# Redesigning a minibinder for a putative tRNA amidotransferase domain protein

The target is a putative tRNA amidotransferase domain protein.

Target sequence: MSLIEKLNNDALAARKAAMRKEAGGEHAVLLATVAADAAMIAKNDRQTPGRDVTDEDVVATLKKHIGGIDTTLAELTKRGRSEEEQSRFIVERRRLEAYLPQTLSGGDLTDAIHATAAKLGVDLHVKSTKAIVADLQEQFPGQIDSSEVARYLKNV

Starting binder: DDAKEALEADYREQIRPYEKLVEELKESGAPPGSYEYLRYRIKKYREQYRYFLEQLEEEEDDE

All structures here are computer models, and every binding outcome is predicted from them rather than measured.

## 1. What does changing phenylalanine 52 to tryptophan and glutamine 55 to glutamate do?

In the starting binder, our initial template, both sit on helix 2. Phe52 rests against target Arg15, while Gln55 has no lasting partner.

Result: Predicted binding is stronger, and this candidate becomes the template. Trp52 keeps Arg15 and also reaches target Ala28 and Val29, while Glu55 forms a salt bridge with Arg15. Broader nonpolar contact and charge pairing could both contribute.

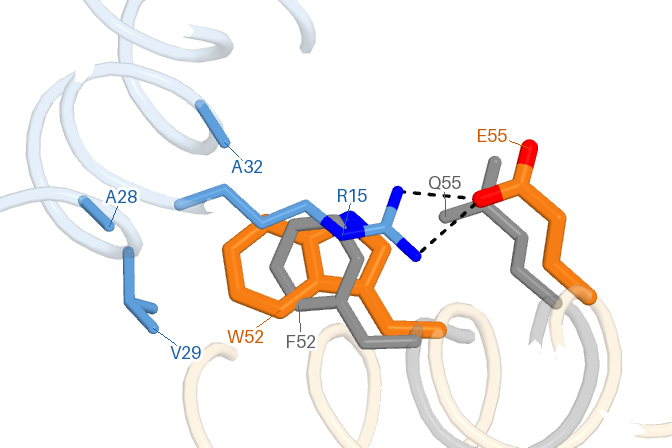
Phenylalanine 52 to tryptophan and glutamine 55 to glutamate near target Arg15, Ala28 and Val29, with old side chains gray, new ones orange and target residues blue. Only one of the repeated predictions is pictured each time, with dashes for its possible hydrogen bonds; the text counts only contacts that most of the models share.

## 2. How about glycine 29 to alanine with alanine 30 to leucine?

Both lie in the binder's loop, grazing target Arg79. Ala30 also brushes target Glu75.

Result: The score is about level, so the template stays. Leu30 lies against Glu75 and Arg79, but binder Ser28 loses its hydrogen bonds to Arg79, perhaps cancelling the gain.

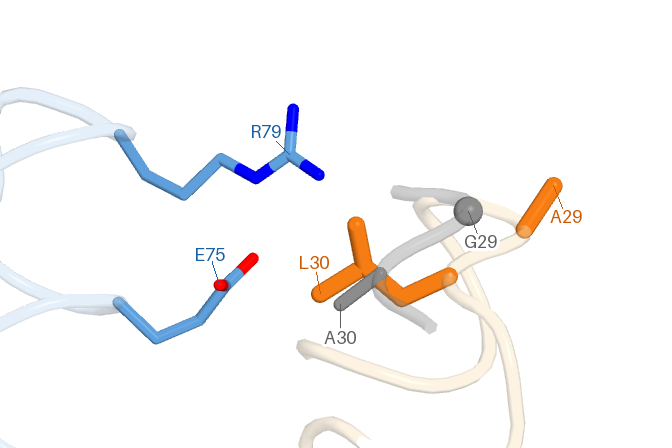
Glycine 29 to alanine and alanine 30 to leucine, beside target Glu75 and Arg79.

## 3. What about alanine 30 to lysine?

This loop alanine only skims target Glu75 and Arg79.

Result: This candidate is expected to be a weaker binder and is dropped. Lys30 forms a salt bridge with Glu75, but binder Ser34 loses that residue. An exposed salt bridge may be worth little, especially beside the positive Arg79.

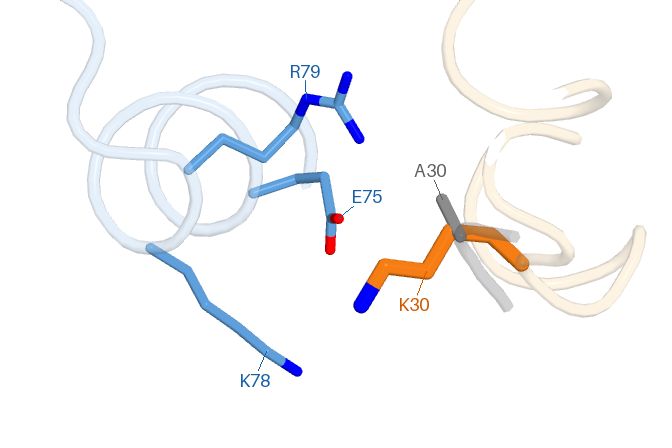
Alanine 30 to lysine, with target Glu75, Lys78 and Arg79.

## 4. What follows from alanine 30 to methionine and tyrosine 37 to alanine?

Ala30 lightly touches target Glu75 and Arg79. On helix 2, Tyr37 hydrogen-bonds to target His65 and lies against it, Gly68 and Ile69.

Result: Predicted binding is about the same, and the template stands. Met30 meets Arg79, Ala37 touches target Gly68 and Thr71, and binder Arg41 picks up His65 and Ile69, possibly compensating for the missing ring.

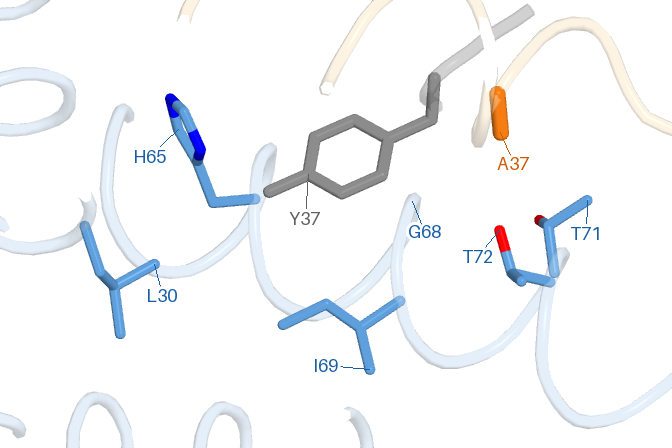
Tyrosine 37 to alanine, near target His65, Gly68, Ile69 and Thr71.

## 5. How do glutamate 24 to phenylalanine and glutamine 48 to arginine fare?

Glu24, on helix 1, forms a salt bridge with target Arg81. Gln48, on helix 2, contacts target Val29.

Result: The candidate roughly ties the template, which remains. Phe24 leans on target Arg79 and Arg81, and Arg48 covers Val29 and Ala32. The added packing may offset the lost salt bridge.

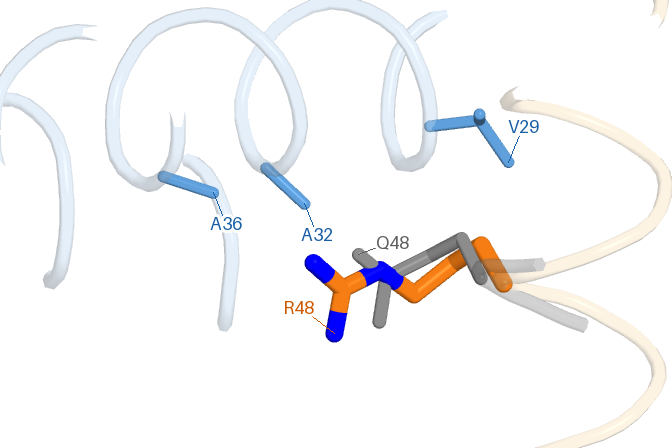
Glutamine 48 to arginine, by target Val29, Ala32 and Ala36.

## 6. What if leucine 25 changes to lysine and leucine 38 to alanine?

Leu25, on helix 1, grazes target Glu75 and Arg79. Leu38, on helix 2, nestles against target Thr72 and Phe89.

Result: Predicted binding is weaker, so neither change is kept. Lys25 pairs with Glu75 but sits near the like-charged Arg79. Ala38 loses steady contact, and binder Leu21 leaves target Leu76 and Phe89. Repulsion and lost hydrophobic packing are both plausible causes.

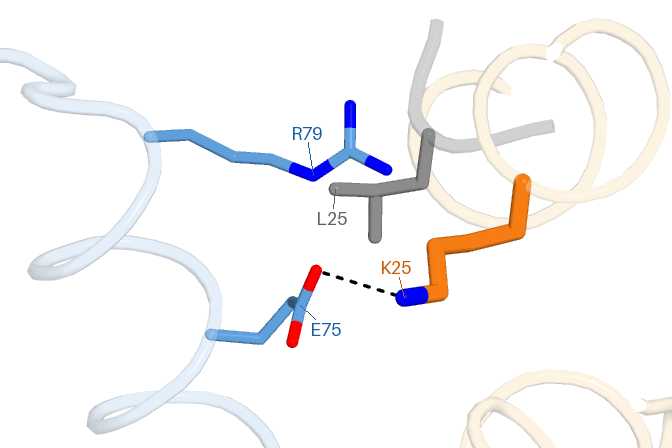
Leucine 25 to lysine, next to target Glu75 and Arg79.

## 7. What comes of alanine 3 to valine and tyrosine 45 to valine?

Ala3, early in helix 1, brushes target Met19. Tyr45, on helix 2, rests on target Val29.

Result: The score hardly moves, and the template stays. Val3 has no steady partner and Val45 only skims Val29, suggesting that neither original contact is essential.

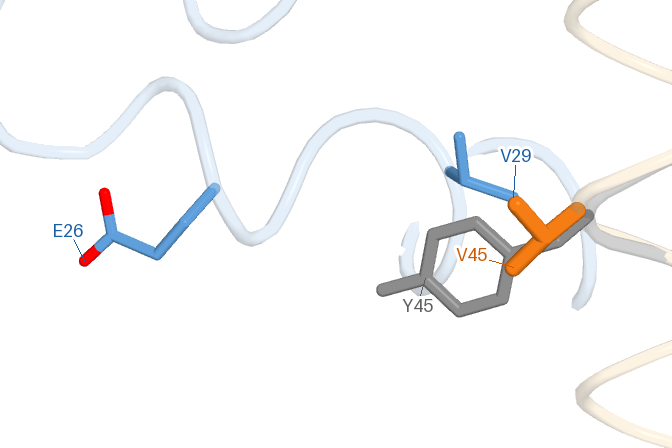
Tyrosine 45 to valine, with target Glu26 and Val29.

## 8. How about proline 17 to glutamine with leucine 38 to arginine?

Pro17, on helix 1, lies against target Arg88, and Leu38 against target Thr72 and Phe89.

Result: This pair is inferior by the score and is set aside. Gln17 hydrogen-bonds to Arg88, while Arg38 keeps Phe89 and forms a salt bridge with target Glu92. Burying a charge in a hydrophobic patch may cost more than these bonds return.

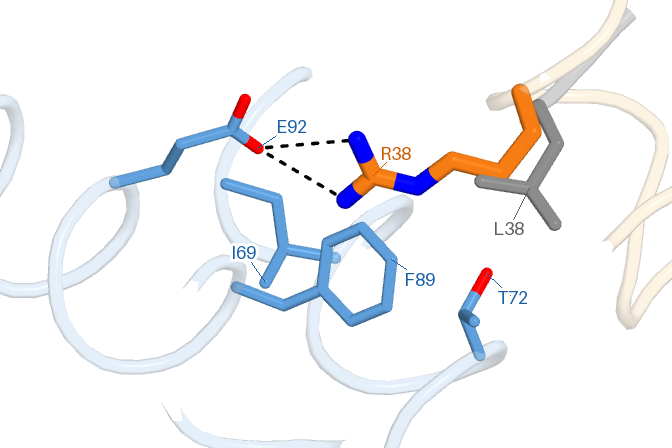
Leucine 38 to arginine, among target Ile69, Thr72, Phe89 and Glu92.

## 9. What do lysine 44 to asparagine and glutamate 55 to tyrosine do?

On helix 2, Lys44 touches target Thr33 and Glu55 pairs with target Arg15.

Result: A weaker binder is expected, so the template holds. Asn44 retains Thr33, but Tyr55 only grazes Arg15, and binder Tyr49 loses target Val29. The missing salt bridge is a likely contributor.

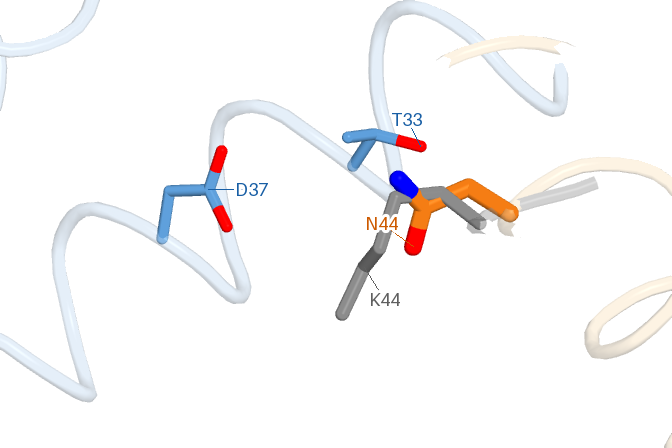
Lysine 44 to asparagine, near target Thr33 and Asp37.

## 10. What happens with glycine 33 to serine and leucine 38 to alanine?

Gly33, on helix 2, skims target Thr71. Leu38 sits against target Thr72 and Phe89.

Result: Predicted binding weakens, and the candidate is dropped. Ser33 still only brushes Thr71, while Ala38 reaches neither of leucine's partners. Lost packing at 38 is the likelier cause, though the change is not isolated.

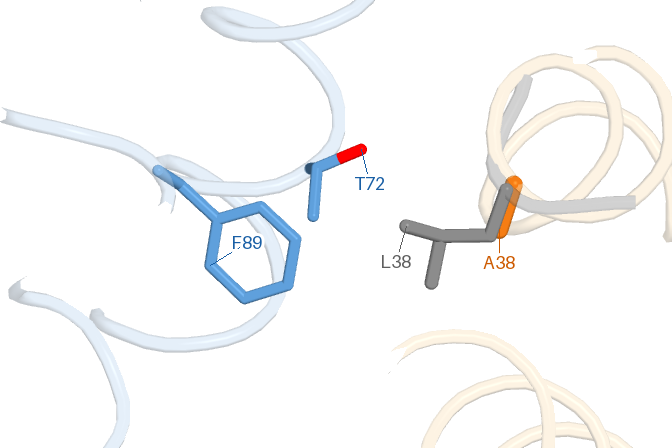
Leucine 38 to alanine, facing target Thr72 and Phe89.

## 11. What about tyrosine 40 to histidine and glutamine 48 to isoleucine?

On helix 2, Tyr40 hydrogen-bonds to target Asp37, and Gln48 touches target Val29.

Result: The candidate is superior by the score and becomes the template. His40 keeps the bond to Asp37. Ile48 spans target Val29, Ala32 and Thr33, and binder Trp52 gains Ala32. A branched hydrophobic side chain plausibly suits this largely nonpolar surface, though histidine may contribute too.

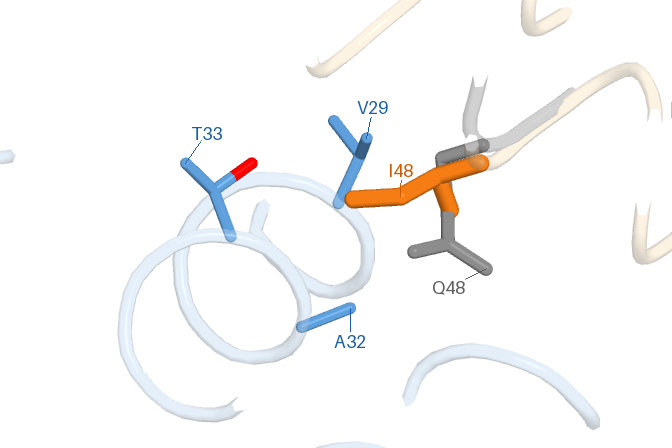
Glutamine 48 to isoleucine, against target Val29, Ala32 and Thr33.

## 12. How do leucine 7 to tryptophan and glutamate 24 to aspartate fare?

On helix 1, Leu7 rests on target Met19 and Glu24 pairs with target Arg81.

Result: Predicted binding is weaker, leaving the template in place. Both contacts survive, but binder Ala6 loses target Met19 and Lys21. The bulky tryptophan or the shorter acid may shift the helix.

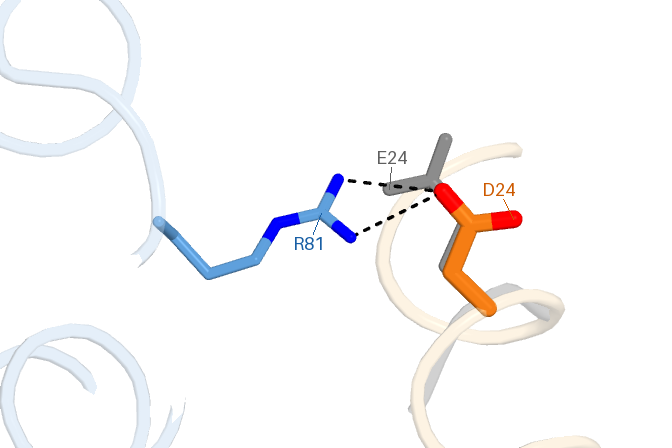
Glutamate 24 to aspartate, beside target Arg81.

## 13. What does glutamate 27 to alanine do?

Glu27, late in helix 1, has no lasting contact with the target.

Result: Predicted binding is essentially unchanged, and the template stays. Ala27 finds no partner either, as fits a position outside the interface.

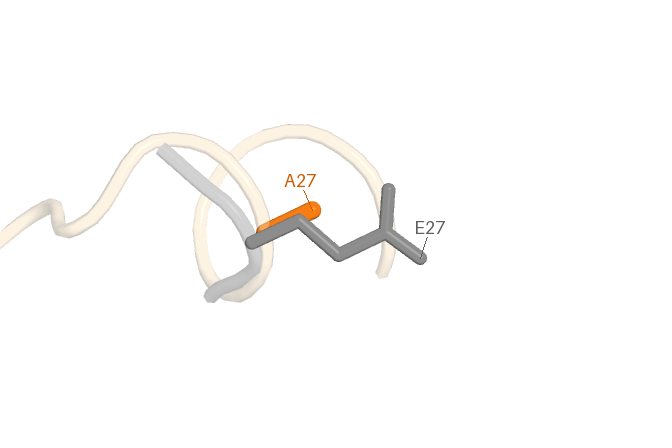
Glutamate 27 to alanine, with no target residue near enough to draw.

## 14. What if glutamate 24 changes to histidine and tryptophan 52 to phenylalanine?

Glu24 pairs with target Arg81. Trp52 covers target Arg15, Ala28, Val29 and Ala32.

Result: This candidate is expected to be a much weaker binder and is discarded. His24 touches Arg81 without a salt bridge, and Phe52 retains only Arg15. Since candidate 5 tolerates losing that bridge, the smaller ring is the likelier cause.

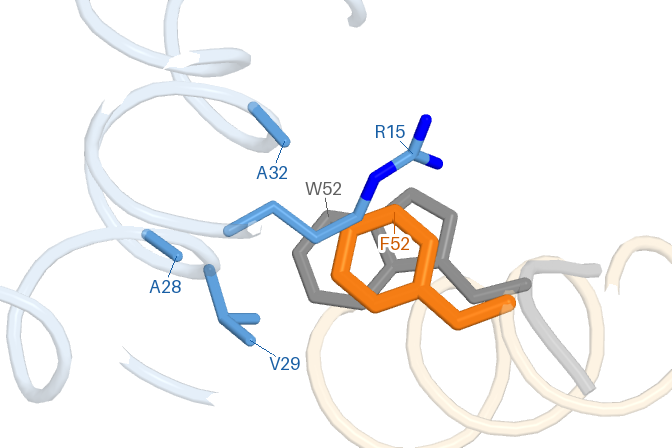
Tryptophan 52 to phenylalanine, with target Arg15, Ala28, Val29 and Ala32.

## 15. How about arginine 41 to asparagine with isoleucine 48 to lysine?

On helix 2, Arg41 forms a salt bridge with target Glu92, and Ile48 covers target Val29, Ala32 and Thr33.

Result: The score is similar, so the template remains. Asn41 loses the bridge, while Lys48 keeps Val29 and Ala32, probably through its carbon chain. New contacts elsewhere, including binder Ser34 with target Thr72, may compensate.

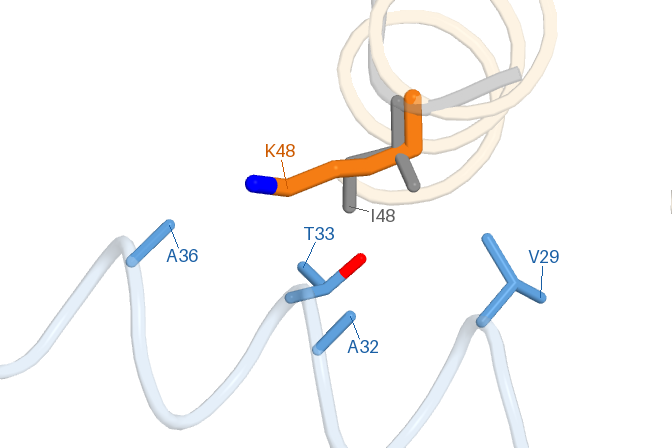
Isoleucine 48 to lysine, near target Val29, Ala32 and Thr33.

## 16. What comes of glutamate 24 to alanine and serine 34 to alanine?

Glu24 pairs with target Arg81, and Ser34, on helix 2, touches target Glu75.

Result: Predicted binding holds steady, as does the template. Ala34 keeps Glu75 while Ala24 only brushes Arg81, again suggesting that this salt bridge is dispensable.

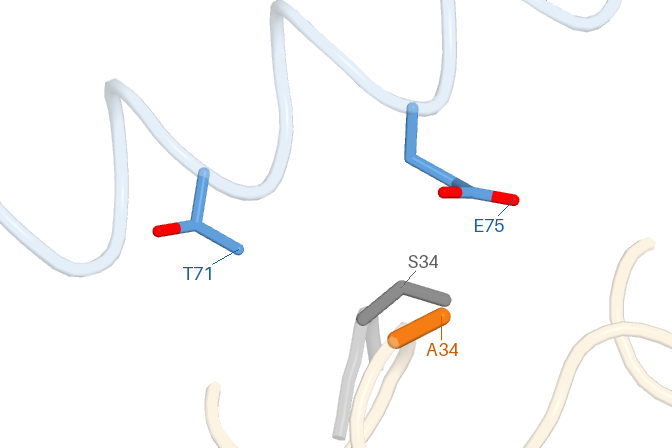
Serine 34 to alanine, by target Thr71 and Glu75.

## 17. What happens with tyrosine 37 to leucine?

Tyr37 lies against target His65, Gly68 and Ile69, hydrogen-bonding to the histidine.

Result: Predicted binding is stronger, making this the template. Leu37 keeps the same neighbors without the hydrogen bond. Binder Leu25 and Ala30 gain target Arg79 and Glu75 respectively, although Leu38 loses target Thr72. A compact hydrophobic side chain may let the helices settle more closely.

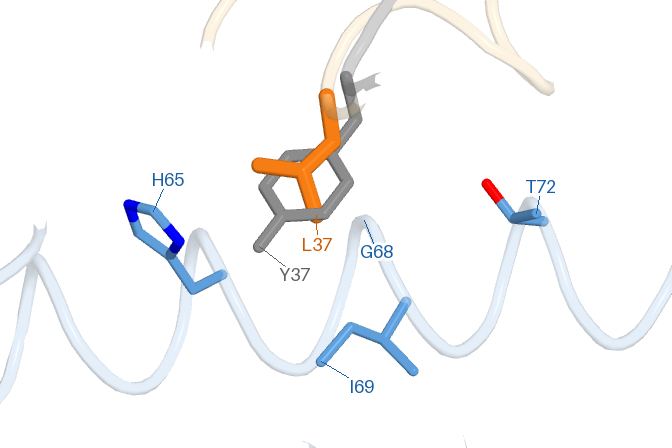
Tyrosine 37 to leucine, against target His65, Gly68 and Ile69.

## What this target wants

The best design carries Leu37, His40, Ile48, Trp52 and Glu55, and its predicted binding is far stronger than the starting binder's.

Final binder: DDAKEALEADYREQIRPYEKLVEELKESGAPPGSYELLRHRIKKYREIYRYWLEELEEEEDDE

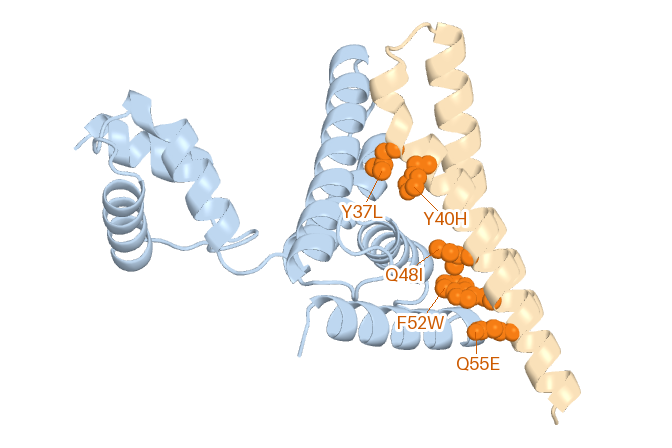
The final complex, with the target pale blue, the binder pale orange and side chains that differ from the start as orange spheres.

The predictions favor hydrophobic packing along binder helix 2: tryptophan at 52 over target Arg15, Ala28, Val29 and Ala32, leucine at 37 against His65, Gly68 and Ile69, and leucine at 38 against Phe89. Isoleucine suits 48, though lysine appears tolerated. Glutamate at 55 complements target Arg15, and histidine at 40 keeps a hydrogen bond to target Asp37. Among these, only the change at 37 is tested alone.

On helix 1, Gln14, Tyr18 and Leu21 engage the target around Arg88, Phe89 and Glu92, but are never varied. Binder positions 24, 27 and 45 look more forgiving.

The predictions argue against lysine at 30 and, from paired changes, against a smaller ring at 52, alanine or arginine at 38, lysine at 25, and losing the acid at 55. Here, a new salt bridge seems a poor trade for well-fitted nonpolar contact.